# Mutating a minibinder against an HTH hxlR-type domain-containing protein

The target is an HTH hxlR-type domain-containing protein from Bacteroidota.

Target sequence: MLNKGGCPKTMLSIRDALEALEGRWKLLILFSLSDGPKRFGQLAKAILGITDKTLSAELKRLETNKLIERTVHATFPPTVVYNITEHGRSLEGVLEGLHYWGLAHRQIVIGKGKFHEGEQ

Starting binder sequence: SKYDKVDNLGHEVARLAKEGGERSKRRLREIIRYLQRFIREHPGAADEAKVYLEWAQEVLAQM

Structure prediction before any mutation:
Amino acid sequence: MLNKGGCPKTMLSIRDALEALEGRWKLLILFSLSDGPKRFGQLAKAILGITDKTLSAELKRLETNKLIERTVHATFPPTVVYNITEHGRSLEGVLEGLHYWGLAHRQIVIGKGKFHEGEQ
Amino acid sequence: SKYDKVDNLGHEVARLAKEGGERSKRRLREIIRYLQRFIREHPGAADEAKVYLEWAQEVLAQM
């Protein structure tokens, strides 16, 4: 796959993944939902800096791509929750890879001074 | 927060449905107008309000 140096079919599949996950919010929303279903306001609070407009648009995109589902529970009053799907959970390895890569990347670009965080 | 306000109104609809009567219908119509305004003013945050609005209208119709 990646060791084929820009094969058109490999680039197309990577492009499809990027289109489904593009931007800085979709993976963070999925991460937030990984420990259980949440209401809109809970997501807005959990994801620092996201606006309501952006969260709403991202949730619709994630739902279209079948990565989350929106459920209206017939409680009294009714309750709207978002939950990660099995397809969304299949991204767990991708999220984990991004996490560890991000840690290593941060060490390379931000710096070795951070390793002294516990001093004083 | 605005989410807490909408949520509180949803719980009030539940109480009004149990009470019934003309005073409860009048309050319910006020809540419906508020939810309609909220949806216009906060379209990005309106998903739950739309659910509560539809539900409140159904409750009113059965009172």

All structures here are models, and the effects on binding are computed estimates that no experiment has tested.

## Step 1: G44A

The binder's loop residue G44 only grazes target F40, D52, K53 and S56. With alanine here, predicted affinity is essentially unchanged. The added methyl group rests against target D52 and K53 to no evident benefit, so the starting binder remains the parent sequence.

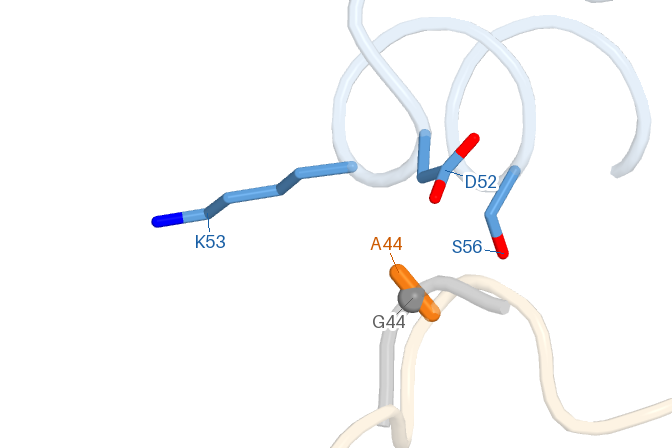
G44A near target D52, K53 and S56, with the old side chain in gray, the new one in orange and target residues in blue. The close-ups each come from a single predicted structure, whose polar contacts are dashed; the discussion ignores those that don't recur across predictions.

## Step 2: A14L

A14, in the binder's first helix, lies against target F76. Predicted affinity falls when it becomes leucine, and the mutation is dropped. Leucine still touches F76, but may be too bulky to sit comfortably beside the ring.

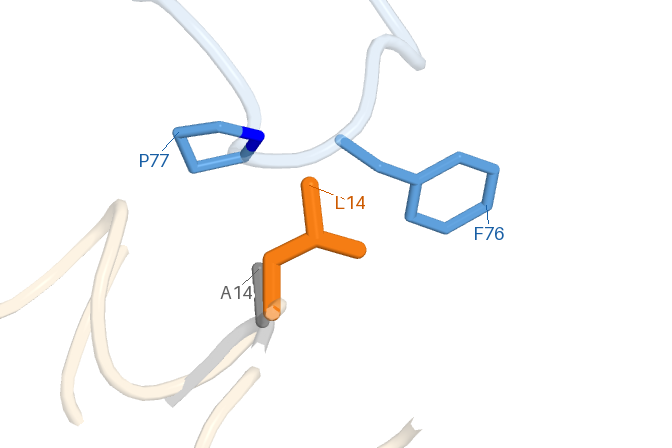
A14L beside target F76 and P77.

## Step 3: E48Q

In the binder's third helix, E48 forms a salt bridge with target R39 and leans on V80. Glutamine takes its place, and predicted affinity rises. Q48 keeps the V80 packing and hydrogen-bonds to target R39 and the backbone of P78 and V80. An amide can donate hydrogen bonds as well as accept them, which probably suits this exposed backbone better than a carboxylate does. E48Q joins the parent sequence.

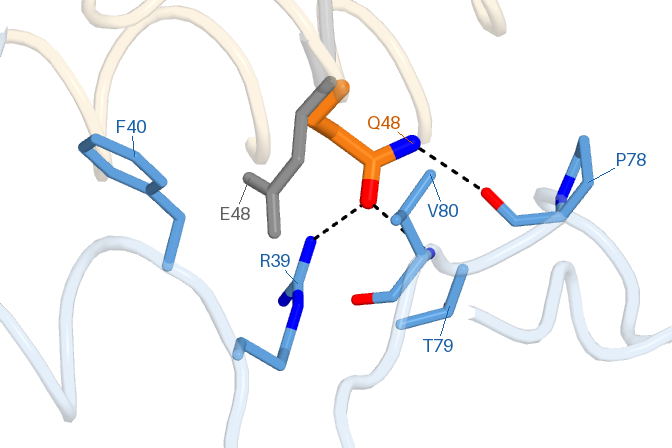
E48Q among target R39, F40, P78, T79 and V80.

## Step 4: L9K

L9, in the binder's first helix, has no lasting contact with the target. Predicted affinity rises with lysine, and L9K is carried forward. K9 makes no steady contact either, so the interface does not explain the gain. A charged side chain may simply suit this part of the binder better.

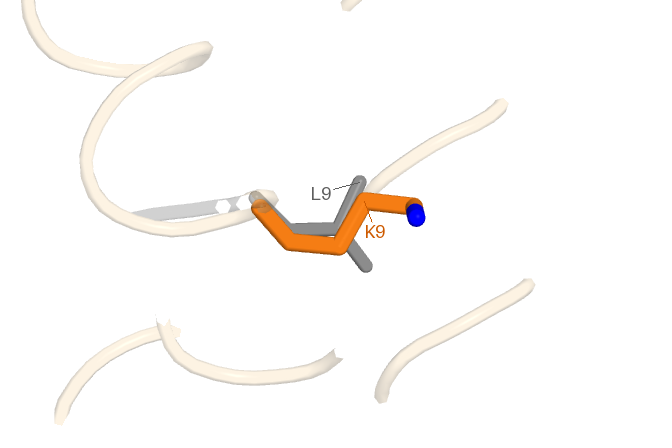
L9K, with no target residue near enough to be drawn.

## Step 5: D47P

Proline replaces the binder's third-helix residue D47, which makes a salt bridge to target R70 and a hydrogen bond to Y82. Predicted affinity falls sharply, and the parent sequence keeps D47. The variant has no reliable modeled binding arrangement. A likely cause is that proline can supply neither polar interaction, and it may also distort the local backbone.

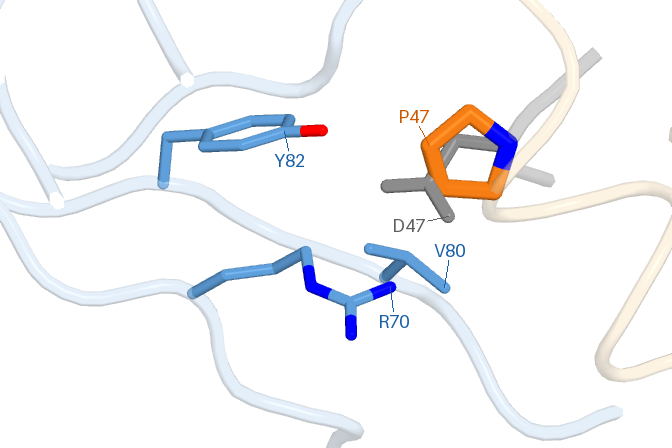
D47P with target R70, V80 and Y82.

## Step 6: Y3R

Y3, early in the binder's first helix, nestles against target F40, G41, A44 and D52 and hydrogen-bonds to D52. On mutation to arginine, predicted affinity falls steeply, so Y3 stays. The binder can no longer be placed on the target with confidence. Although arginine could in principle pair with D52, its flexible, charged chain is probably a poor substitute for a ring on this largely nonpolar patch.

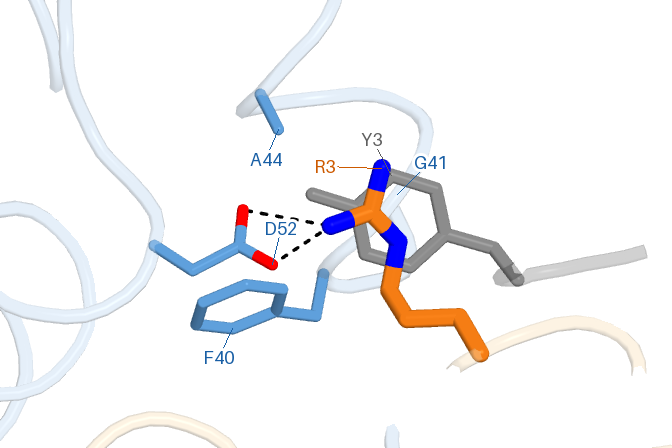
Y3R with target F40, G41, A44 and D52.

## Step 7: L35F

L35 lies in the binder's second helix and makes no persistent target contact. With phenylalanine, predicted affinity rises. F35 also stays off the target, but binder A17 now meets target F76 while binder K18 loses that contact. The larger side chain may adjust how the helices sit together, an indirect effect that the contacts cannot establish. The parent sequence becomes L9K/L35F/E48Q.

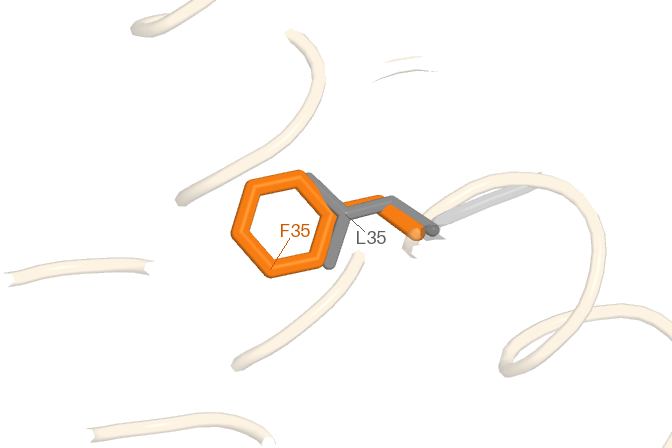
L35F, with no target residue close enough to appear.

## Step 8: Y3D

Aspartate now replaces binder Y3, whose ring covers target F40, G41 and A44 and which also touches and hydrogen-bonds to D52. Predicted affinity falls, and the mutation is set aside. Of those partners D3 reaches only G41, although binder K18 picks up target F76 and binder A45 picks up target F40. As with arginine, losing the ring is the likely cost, and a negative charge near D52 may add to it.

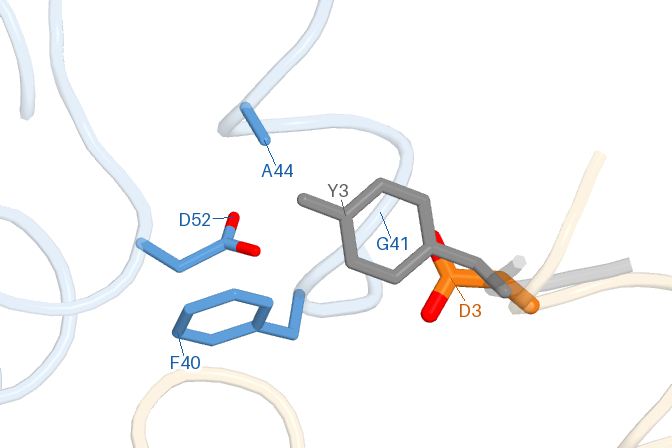
Y3D beside target F40, G41, A44 and D52.

## Step 9: Q48Y

Binder Q48 hydrogen-bonds to target R39 and the backbone of P78 and V80, and also rests on V80. Tyrosine here brings a large fall in predicted affinity, so glutamine is retained.

Y48 lies against target F40 instead, and the interface rearranges. Binder D47 leaves target R70 and Y82 for a salt bridge with target K60, and binder V51 loses target V72. Binder D4 pairs with target K45, and binder V59 reaches target F76. The ring seems too large for the amide's site and may push the binder out of register, which the new contacts do not make up for.

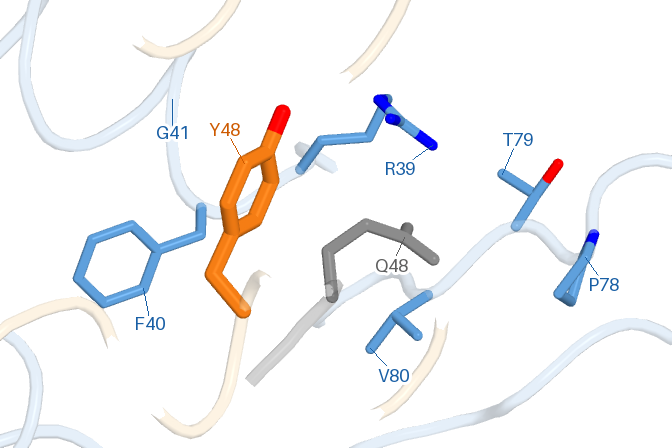
Q48Y among target R39, F40, G41, P78, T79 and V80.

## Step 10: W55L

W55, in the binder's third helix, spans the target loop residues F76, P77 and P78. When leucine replaces it, predicted affinity falls, and the parent sequence stands. L55 touches F76 and P77 but not P78. Binder Y52 also loses P78 and binder V51 loses target V72, while binder Q48 gains target T79. Proline rings stack well on aromatic faces, so the broad indole probably suits this loop better than a branched chain.

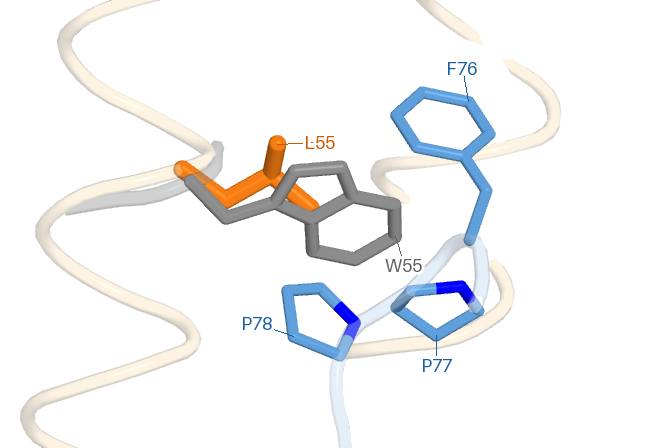
W55L against target F76, P77 and P78.

## Step 11: A14S

Serine adds a hydroxyl to binder A14, whose methyl group touches target F76. Predicted affinity holds about level, and alanine stays. S14 preserves the packing and adds a hydrogen bond to the F76 backbone. That bond may only repay the cost of taking the hydroxyl out of water.

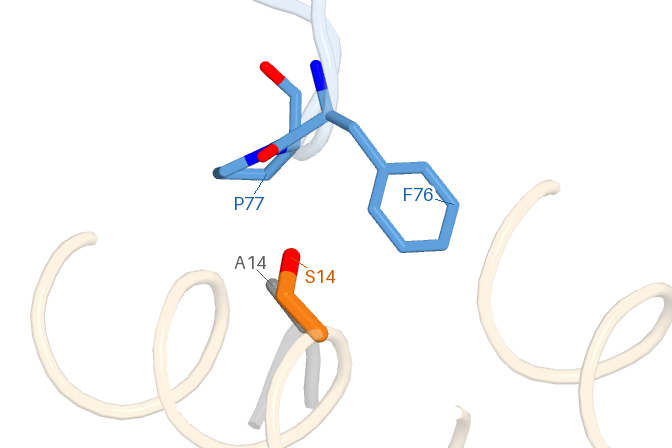
A14S next to target F76 and P77.

## Step 12: W55T

This mutation puts threonine in place of binder W55, which lies across target F76, P77 and P78. Predicted affinity falls, so tryptophan is kept. T55 still touches the same residues, but binder H11 loses target P77 and binder V51 loses target V72 and V80. Binder A45 and V59 gain target F40 and F76, respectively. As with leucine, a smaller side chain probably covers less of the loop and lets its neighbors shift.

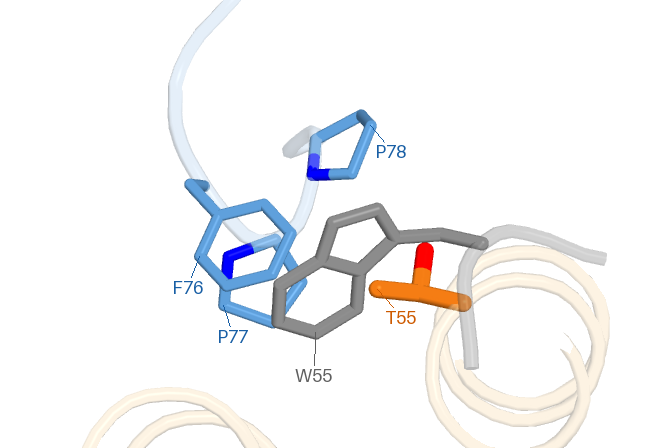
W55T against target F76, P77 and P78.

## Step 13: H11L

H11, in the binder's first helix, sits against target P77. Changing it to leucine leaves predicted affinity much the same, and the mutation is not adopted. L11 touches P77 too, which suggests that this contact needs some bulk but not histidine's polar ring.

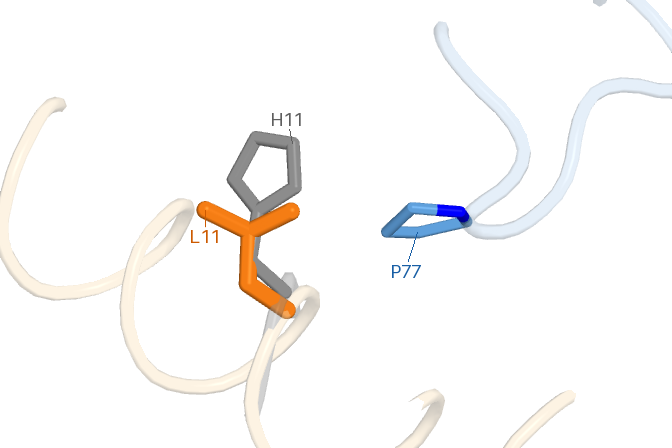
H11L beside target P77.

## Step 14: G44A

G44A is now made in the L9K/L35F/E48Q parent sequence, where the binder's loop glycine lightly brushes target F40, D52, K53 and S56. Predicted affinity again hardly moves, and glycine remains. A44 meets target D52 and K53 as in step 1. A methyl group beside these charged residues presumably buries little useful surface.

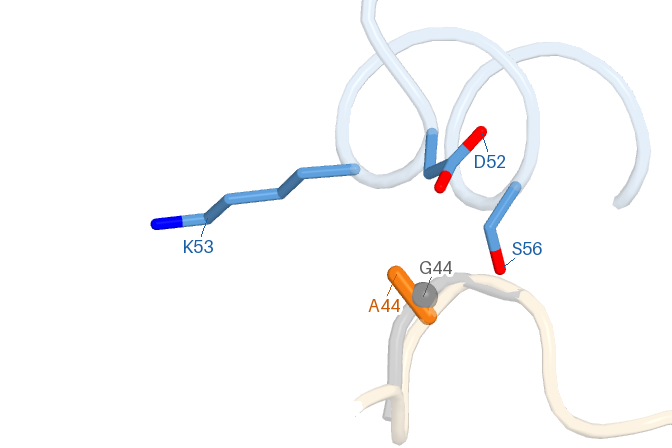
G44A near target D52, K53 and S56.

## Step 15: A14P

Proline replaces binder A14, which contacts target F76 from within the first helix. Predicted affinity falls a long way, and the mutation is discarded. P14 still touches F76, but binder A17 no longer does. Proline lacks the backbone NH needed for helical hydrogen bonding, so it probably bends or loosens the helix.

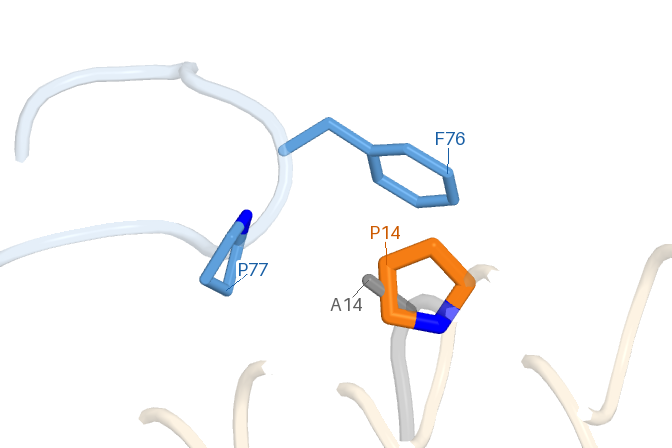
A14P beside target F76 and P77.

## Step 16: A45H

The binder's loop residue A45 rests on target D52. With histidine there, predicted affinity falls heavily, and the parent sequence is unchanged. H45 touches target F40 as well as D52, and the backbone of binder G44 gains a hydrogen bond to target S56. However, binder Y3 loses target A44 and binder A17 loses target F76. The larger side chain may act as a wedge that unseats the first helix.

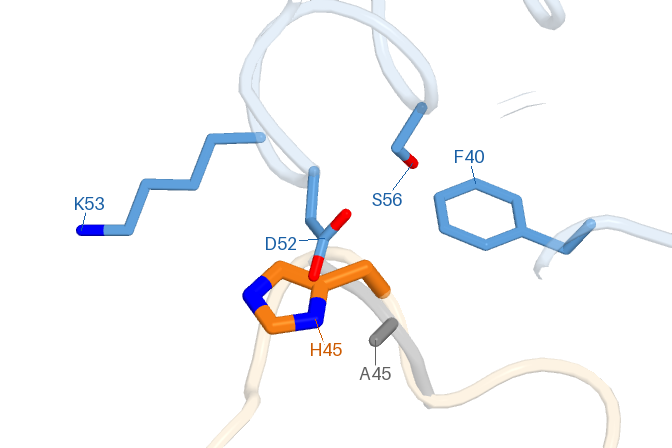
A45H with target F40, D52, K53 and S56.

## The best design and what the target favors

The best design in the series is L9K/L35F/E48Q, with a predicted affinity far above that of the starting binder and a confidently modeled interface.

Final binder sequence: SKYDKVDNKGHEVARLAKEGGERSKRRLREIIRYFQRFIREHPGAADQAKVYLEWAQEVLAQM

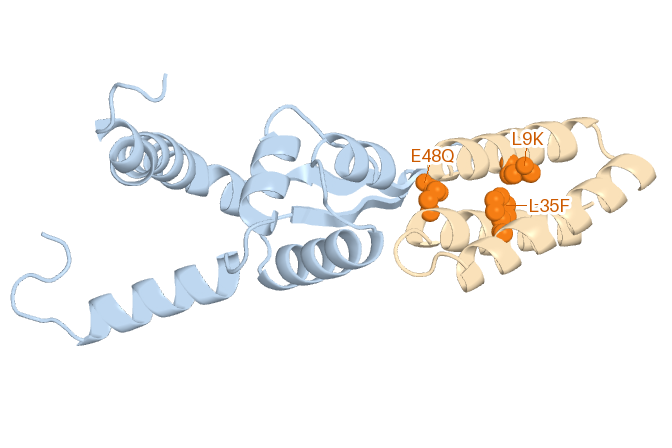
The whole final complex, with the target in pale blue, the binder in pale orange and the side chains that differ from the start as orange spheres.

The predictions favor aromatic side chains on the target's nonpolar patches: tyrosine at binder position 3 over target F40, G41 and A44, with a hydrogen bond to D52, and tryptophan at position 55 across target F76, P77 and P78. Binder V51 and Y52 extend the packing around that loop, though neither is varied here.

Among the polar contacts, the models prefer glutamine at binder position 48, bonding to target R39 and the nearby backbone, and aspartate at 47, facing target R70 and Y82, although only proline is compared with it. Binder K2 and D7 form salt bridges with target D52 and R39, respectively, whose contributions are untested. Away from the interface, lysine at 9 and phenylalanine at 35 are each favored, for uncertain reasons.

Binder positions 14 and 45 are predicted to do best when small, while 11 accepts histidine or leucine and 44 accepts glycine or alanine. The predictions argue against proline at 14 or 47, bulky replacements at 14, 45 or 48, charged residues in place of Y3, and smaller side chains in place of W55.